# Reading a minibinder interface on NADH-quinone oxidoreductase subunit C

The target is NADH-quinone oxidoreductase subunit C from Chloroflexota, and the binder is a 75-residue minibinder.

Target sequence: MAEEETTESISEEEVSADLDPIIVEKITTLENILGTYDITITSFLGEINIHIQRTDLLDILTILKNSPETSCNLFLCLSIVDYEDRFEAVYHLQSTTLNHRYVIKSSLDKDKPLISSCIGLWKGSDWYEREGHDLFGVVFEGHPNLSPLLLYEEFEGYPGRKDFPFNDYKEW

Starting binder: GDEYREKAERKFKESKDPAIRLAAHKLRKMEEADDELALFIAERLYRVIQHLPPEDREIFERAIEEVLERKRERQ

This is the structural model for those sequences.
């Protein structure tokens, strides 16, 4: 039972010092094609995470979709995370031809949670953006119809937020 | 088979619990949607109802199955 995978402490420590060459190559590529933007690229459990500025979202997503090195043709999902001091929009994209996955994260102000809609890039983002608006109040600029998808019309408030009064009945 | 769907829809007017009212609303939207959107909504509805009292959860579980079965029959 060579738990040398569980020598994972050794592997994790050594991997922390030496990144997988495939991951390093992908990061280098991303730095080249996104180099004019203020970004931070990290790797977590083999997934590449790209932290971006909110106002750069469409430019960066367009590059990720159209560049042959990333070719992100598939929109997997969008989630809104409610942190103590901010919301975070988390986009999951995939290239089905390169078999690459990317996680793109952008911080949003809780007081004015605003970000561009990416519905022009992927129609599949439509319902996720409406869900984010319904549950958290995020405004997706340019979305053609943010009327409630999941909430009834007279519903008051944003039930996805941690400070919403009925969160004993969490919606996941 | 519409017994549970009708029970669940009545919950929107009859219940004071916002979670039950949301579940009933989602069920109605699921029923109105085309098949692909209906599956998106059904997944979220399943998550919500897991936190409801068992009697209400069973009503919604059966209602979801009635709606999905009806959509399959239309194809």
């Amino acid at each position: 039972m060579a738990e040398e995978e569980t020598t994972e402490s050794i592997s994790e420590e050594e991997v922390s010092a030496d990144l997988d060459p495939i991951i390093v190559e992908k990061i280098t590529t991303l730095e080249n094609i996104l180099g004019t933007y203020d970004i931070t690229i990290t790797s977590f459990l083999g997934e590449i995470n790209i932290h971006i500025q909110r106002t750069d979202l469409l430019d960066i997503l367009t590059i990720l979709k159209n560049s042959p090195e990333t070719s992100c043709n598939l929109f997997l999902c969008l989630s809104i995370v409610d942190y103590e001091d901010r919301f975070e929009a988390v986009y999951h994209l995939q290239s089905t031809t390169l078999n690459h996955r990317y996680v793109i994260k952008s911080s949003l102000d809780k007081d004015k949670p605003l970000i561009s809609s990416c519905i022009g890039l992927w129609k599949g983002s439509d319902w996720y953006e409406r869900e984010g608006h319904d549950l958290f109040g995020v405004v997706f600029e340019g979305h053609p119809n943010l009327s409630p998808l999941l909430l009834y019309e007279e519903f008051e408030g944003y039930p996805g937020r941690k400070d919403f009064p009925f969160n004993d009945y969490k919606e996941w | 088979g519409d017994e549970y769907r009708e029970k669940a829809e009545r919950k929107f007017k009859e219940s004071k619990d916002p979670a039950i009212r949301l579940a009933a609303h989602k069920l109605r939207k699921m029923e109105e949607a085309d098949d692909e959107l209906a599956l998106f909504i059904a997944e979220r509805l399943y998550r919500v109802i897991q936190h409801l009292p068992p009697e209400d959860r069973e009503i919604f579980e059966r209602a979801i199955e009635e709606v999905l079965e009806r959509k399959r029959e239309r194809q």

Every structure and binding outcome below is a computer estimate, drawn from predicted interfaces; nothing has been measured in the lab.

## 1. R47L + H51Q

Both substitutions sit on helix 3 of the binder. R47 has no lasting contact with the target, and H51 only brushes the target's K170. Does the binder bind the target better with R47L + H51Q?

No, it is predicted to bind worse, so the starting design remains the reference. The model does not settle on a clear placement for the new complex, so no contacts can be read for L47 or Q51. Since the old residues did so little at the interface, their contacts don't explain the drop.

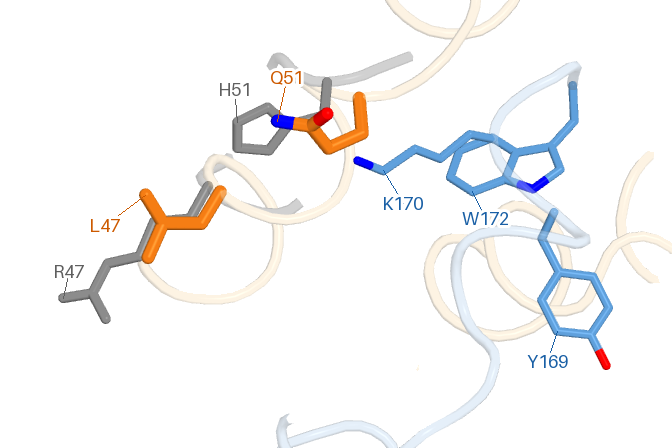
The binder substitutions R47L and H51Q near the target's Y169, K170 and W172, with old side chains in gray, new ones in orange and target residues in blue. Throughout, dashed lines are the polar contacts of just the one model drawn; some don't hold up in repeat predictions, and the text doesn't count them.

## 2. F12W + L37M

F12, on helix 1, rests against the target's Y152. L37, on helix 3, rests against W127. Both substitutions keep the side chain largely hydrophobic but change its size or shape. Does F12W + L37M favour binding or disfavour it?

It disfavours it, according to the prediction, and the reference stays. The modelled complex is too uncertain to show where W12 and M37 end up. One possible reason is that tryptophan is too bulky for the place phenylalanine held beside Y152, but the two changes came together and can't be separated.

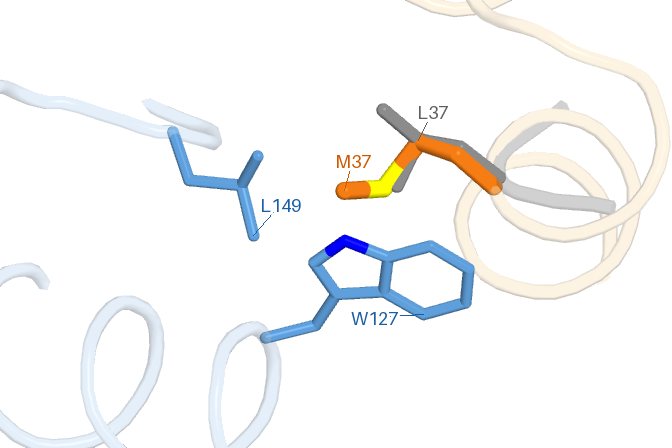
The binder substitution L37M beside the target's W127 and L149.

## 3. L22I + F40L + R47Y

L22, on helix 2, touches the target's L151 and F155. F40, on helix 3, covers W127, Y128 and E131. R47, further along helix 3, still has no lasting contact. Gain, loss or no change from L22I + F40L + R47Y?

A loss is predicted, and the reference stays. No reliable placement emerges, so the new contacts are unknown. Leucine is smaller than phenylalanine and has no ring, so L40 probably covers less of the W127 and Y128 surface. The other two substitutions may contribute as well.

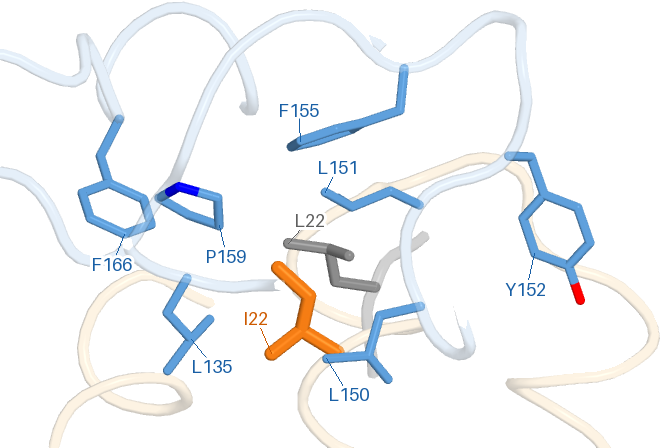
The binder substitution L22I near the target's L135, L150, L151, Y152, F155, P159 and F166.

## 4. R21K + L52V + P53N

R21, on helix 2, hydrogen-bonds to the target's Y152 and lies against it. L52 and P53 are in the loop after helix 3, with no lasting target contact. Does the binder bind the target better with R21K + L52V + P53N?

Yes, it is predicted to bind better, and all three substitutions carry forward into a new reference. K21 still lies against Y152, though without the hydrogen bond. N53 now meets the target's W172, V52 remains without contact, and the unchanged H51 reaches F166. The added contacts near the loop may outweigh the lost bond, but the round doesn't show which substitution matters most.

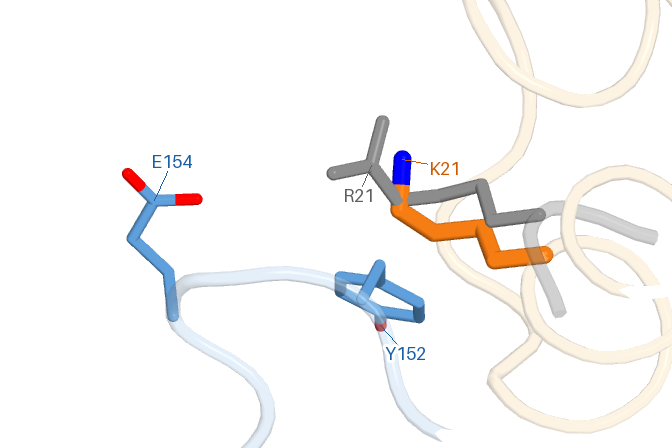
The binder substitution R21K beside the target's Y152 and E154.

## 5. D17K + F40I + R44H

D17, in the loop before helix 2, has no lasting contact in the current reference. On helix 3, F40 covers W127, Y128 and E131, while R44 forms a salt bridge with E131. Does D17K + F40I + R44H favour binding or disfavour it?

It strongly disfavours it, by prediction, and the reference stays. The complex has no dependable placement, so the fate of each new side chain is unclear. Histidine carries at most a partial positive charge near neutral pH, so H44 is likely a weaker partner for the negative E131. F40I also removes a ring, so the blame can't be assigned to one change.

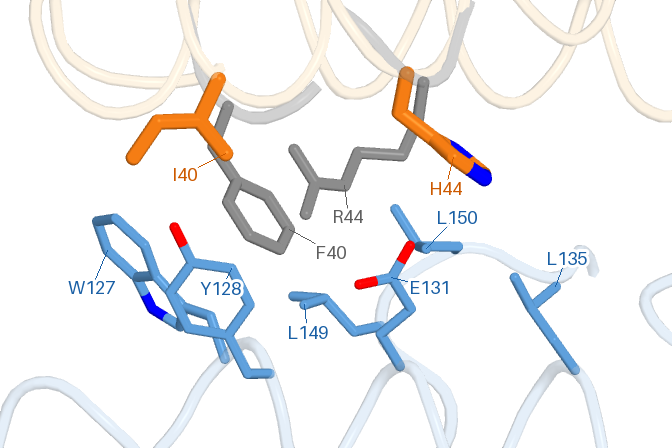
The binder substitutions F40I and R44H, laid onto the earlier design's pose, near the target's W127, Y128, E131, L135, L149 and L150.

## 6. H25N + R44N + Y46R

H25, on helix 2, uses its side chain to hydrogen-bond to the backbone of the target's L151, and it also touches Y152. R44 holds its salt bridge with E131. Y46, on helix 3, has no lasting contact. Gain, loss or no change from H25N + R44N + Y46R?

A large loss is predicted, and the reference stays. Again the model gives no trustworthy view of the new contacts. Asparagine is uncharged, so N44 cannot form a salt bridge with E131, which is a likely part of the cost. H25N changes another working contact at the same time.

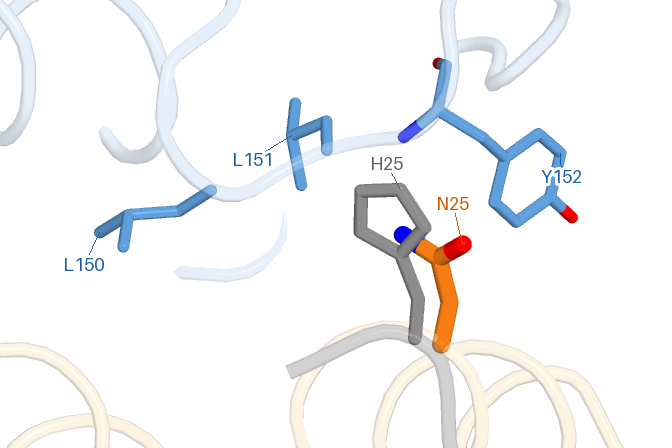
The binder substitution H25N near the target's L150, L151 and Y152.

## 7. K29F + R44N + N53Y

K29, on helix 2, grazes the target's L149. R44 pairs with E131, and N53, in the loop after helix 3, sits against W172. Does the binder bind the target better with K29F + R44N + N53Y?

No, it is predicted to bind far worse, and the reference stays. The binder's position is left unresolved, so F29, N44 and Y53 have no readable contacts. Losing the positive charge opposite E131 is again a plausible reason, though K29F and N53Y could be just as costly.

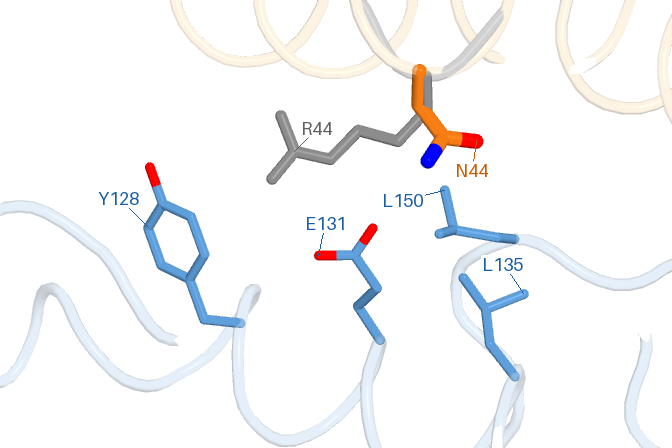
The binder substitution R44N, laid onto the earlier design's pose, near the target's Y128, E131, L135 and L150.

## 8. L37W + F40K + R44Y

All three are on helix 3. L37 touches W127, F40 spans W127, Y128 and E131, and R44 pairs with E131. Does L37W + F40K + R44Y favour binding or disfavour it?

It strongly disfavours it in the prediction, and the reference stays. With no firm placement, the new contacts can't be described. F40K puts a charged side chain where a greasy one covered two aromatic residues, which probably suits that surface poorly. Three neighbouring contacts changed at once, so their shares stay unknown.

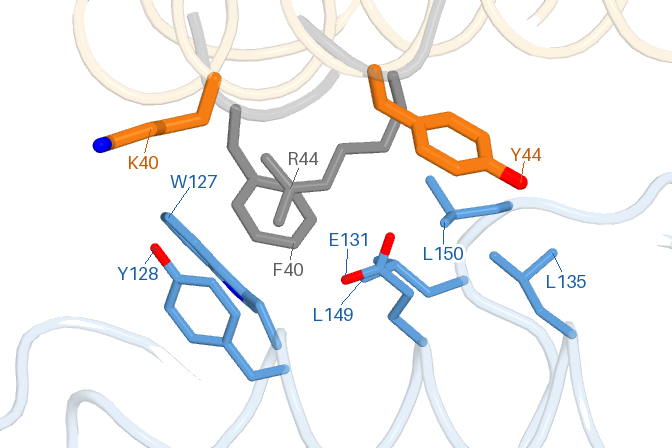
The binder substitutions F40K and R44Y, laid onto the earlier design's pose, near the target's W127, Y128, E131, L135, L149 and L150.

## 9. R44N + N53S

R44 again starts from its salt bridge with E131, and N53 from its contact with W172. Gain, loss or no change from R44N + N53S?

A loss is predicted, and the reference stays. The model can't place the altered binder with any certainty. The missing charge at position 44 fits this result, but serine is also smaller than asparagine and may reach W172 less well. The pair doesn't separate the two effects.

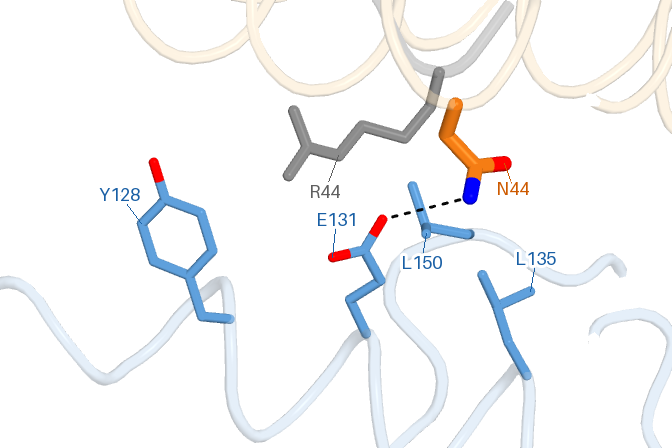
The binder substitution R44N near the target's Y128, E131, L135 and L150.

## 10. K21Y + L22Y

These neighbours are on helix 2. K21 lies against Y152, while L22 sits among the target's L151, Y152, F155, P159 and F166. Does the binder bind the target better with K21Y + L22Y?

No, it is predicted to bind far worse, and the reference stays. No clear arrangement of the new interface comes out of the model. Tyrosine is bulkier than leucine and carries a polar hydroxyl, so Y22 is likely a poor match for this mostly greasy cluster. K21Y may add to the penalty.

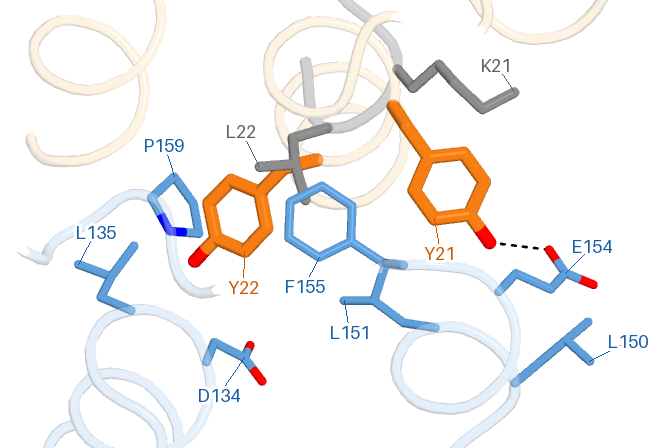
The binder substitutions K21Y and L22Y near the target's D134, L135, L150, L151, E154, F155 and P159.

## 11. K21N + R47N + P54A

K21 lies against Y152. R47, on helix 3, just reaches E131, and P54, on helix 4, has no lasting contact. Does K21N + R47N + P54A favour binding or disfavour it?

It strongly disfavours it, the prediction says, and the reference stays. The new complex is poorly defined, so no contacts can be assigned. Asparagine is shorter than lysine and may cover less of Y152. The other two substitutions are not ruled out as causes.

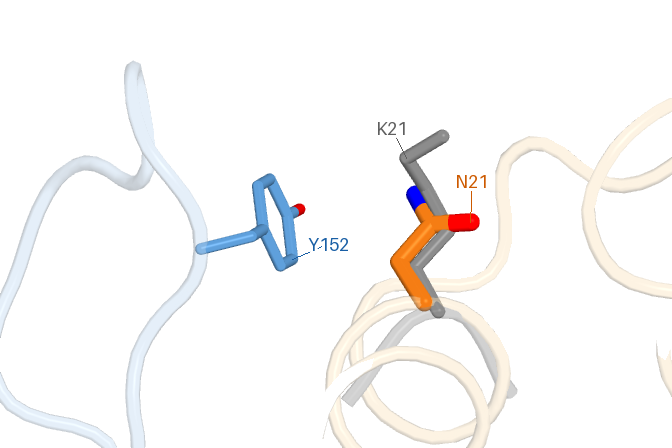
The binder substitution K21N, laid onto the earlier design's pose, beside the target's Y152.

## 12. K26M + E36D

K26, on helix 2, rests on the target's L150. E36, on helix 3, rests on W127, and E36D keeps the negative charge on a shorter side chain. Gain, loss or no change from K26M + E36D?

A large gain is predicted, and both substitutions carry forward into a new reference. M26 still covers L150, and D36 still touches W127. Elsewhere, F40 now reaches L149 and R44 reaches L150, while L22 loses F166. Uncharged methionine probably suits greasy L150 better than lysine does, though E36D may share the credit.

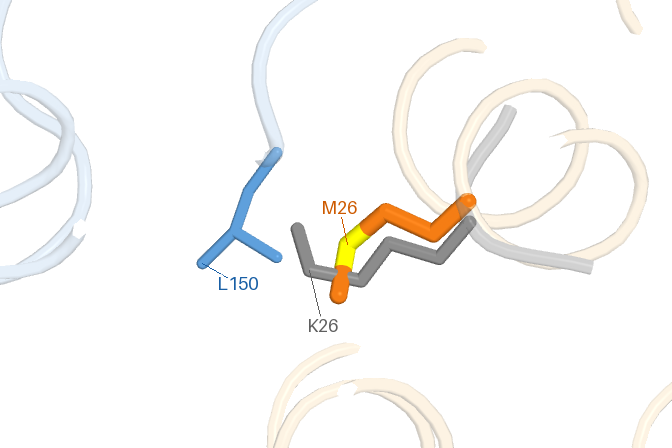
The binder substitution K26M beside the target's L150.

## 13. S15I + K29R + L37F

S15, in the loop before helix 2, hydrogen-bonds to the target's E171. K29 grazes L149, and L37 touches W127. Does the binder bind the target better with S15I + K29R + L37F?

No, it is predicted to bind worse, and the reference stays. There are local gains: R29's side chain bonds to the backbone of L149, and F37 touches both W127 and L149. But I15 loses E171, F12 loses Y152 and D36 loses W127. Isoleucine has no polar group in its side chain to replace serine's bond, which may be part of the cost.

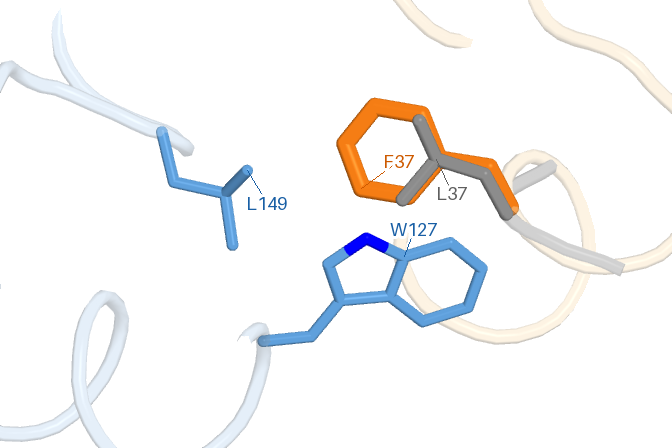
The binder substitution L37F beside the target's W127 and L149.

## 14. S15R + D17L + H51I

S15 bonds to E171, D17 lies against Y169, and H51 rests on F166. Does S15R + D17L + H51I favour binding or disfavour it?

It strongly disfavours it, by prediction, and the reference stays. R15 forms a salt bridge with E171, and I51 keeps F166. However, L17 loses Y169, and the unchanged F12 loses Y152. The new charge pair evidently doesn't make up for the rest in the model, perhaps because two aromatic contacts are gone.

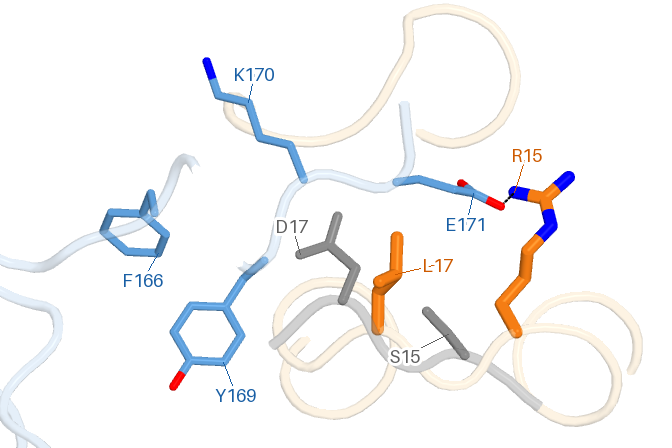
The binder substitutions S15R and D17L near the target's F166, Y169, K170 and E171.

## 15. P18E + D36E + R44N

P18, at the start of helix 2, lies against Y169. D36 touches W127, and R44 has both its salt bridge with E131 and contact with L150. Gain, loss or no change from P18E + D36E + R44N?

A loss is predicted, and the reference stays. E36 keeps W127, and N44 keeps L150 and a hydrogen bond to E131. E18 gives up Y169 and only grazes Y152 and F155. Here N44 is still in place but has no charge to pair with E131, a likely weakness alongside the lost Y169 contact.

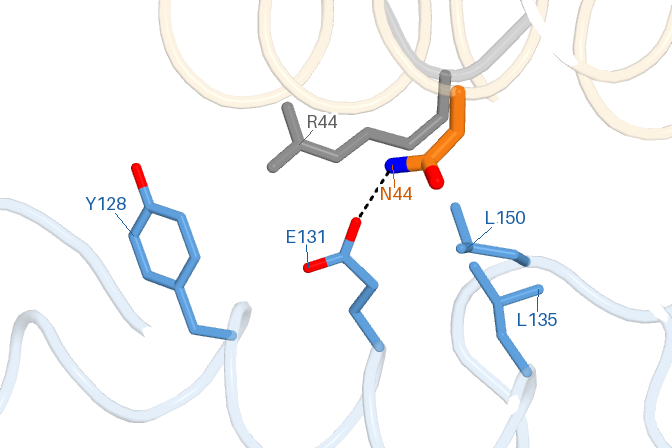
The binder substitution R44N near the target's Y128, E131, L135 and L150.

## 16. E14K + L37I + F40W

E14, on helix 1, has no lasting contact. L37 touches W127, and F40 covers W127, Y128, E131 and L149. Does the binder bind the target better with E14K + L37I + F40W?

No, it is predicted to bind far worse, and the reference stays. I37 keeps W127, and W40 keeps everything but L149. Yet the whole binder shifts: F12 loses Y152, D36 loses W127 and R44 loses L150. Tryptophan's extra bulk may push the helix out of place, though the round doesn't isolate it.

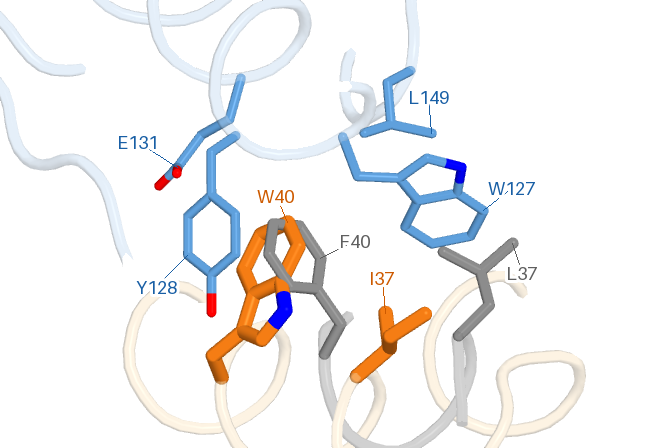
The binder substitutions L37I and F40W near the target's W127, Y128, E131 and L149.

## 17. E14S + S15N + H25I

E14 has no lasting contact, S15 bonds to E171, and H25 bonds to the backbone of L151 while touching Y152. Does E14S + S15N + H25I favour binding or disfavour it?

It strongly disfavours it in the prediction, and the reference stays. I25 keeps L151 and Y152 and adds F155, while R28, K29 and L37 gain contacts. Against that, N15 loses E171, F12 and K21 lose Y152, and L22 loses L151. Isoleucine's side chain can't hydrogen-bond, so the lost link to L151 is a likely contributor.

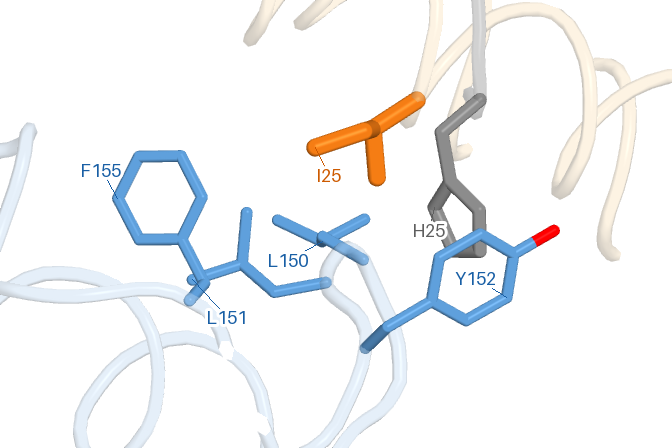
The binder substitution H25I near the target's L150, L151, Y152 and F155.

## 18. I49L + H51Y

Both are on helix 3. I49 has no lasting contact, and H51 rests on F166. Gain, loss or no change from I49L + H51Y?

No real change is predicted, and the reference stays. Y51 keeps F166, L49 remains without contact, and L37 adds L149. Swapping one aromatic side chain for another beside F166 probably preserves much the same contact.

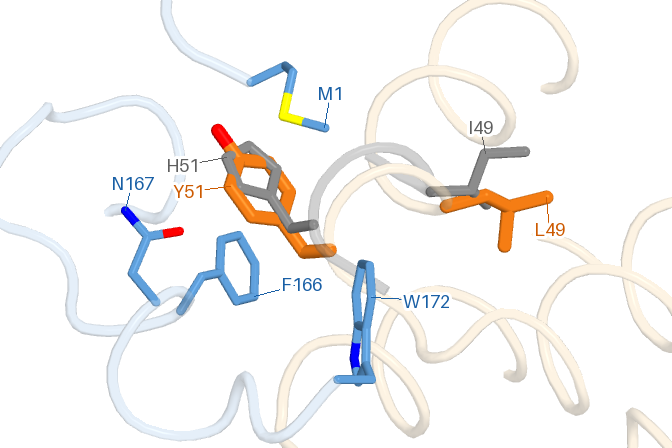
The binder substitutions I49L and H51Y near the target's M1, F166, N167 and W172.

## The design that stands at the end

The best design is the reference set in round 12. It carries R21K, L52V, P53N, K26M and E36D, and is predicted to bind far better than the starting binder.

Final binder: GDEYREKAERKFKESKDPAIKLAAHMLRKMEEADDDLALFIAERLYRVIQHVNPEDREIFERAIEEVLERKRERQ

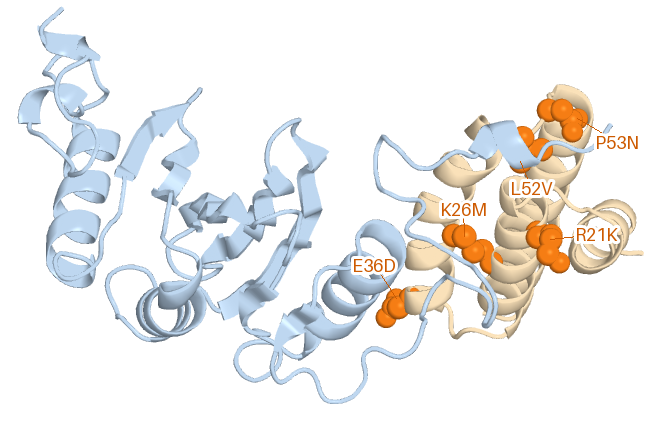
The whole final complex, with the target in pale blue, the binder in pale orange and the side chains that differ from the start as orange spheres.

## What this target wants from a binder

The predictions favor a greasy, closely fitted core. On the binder, F12 meets Y152, L22 sits among L151, Y152, F155 and P159, L37 meets W127, and F40 covers W127, Y128, E131 and L149. Every replacement tried at these four positions came in a losing round, whether larger, smaller or polar, so keeping the original residues is the safer choice. At position 26, methionine over L150 belongs to the largest predicted gain, shared with E36D.

Around that core, charge and hydrogen bonds matter. Position 44 looks best as arginine, opposite E131: histidine, asparagine and tyrosine all appeared in losing rounds, though never alone. H25 is worth keeping for its bond to L151's backbone, and lysine at 21 for its contact with Y152.

Near the target's Y169 and E171, the predictions favor leaving S15, D17 and P18 alone. Even a new salt bridge from position 15 came with a large predicted loss. Position 51 seems more tolerant, since histidine and tyrosine both rest on F166 with similar predicted results.

The broader lesson is to avoid judging a substitution by its own contacts alone. Several losing rounds gained a contact in one place while F12 lost Y152 in another. Because nearly every round mixed changes, testing these positions one at a time would be the natural way to firm up the advice.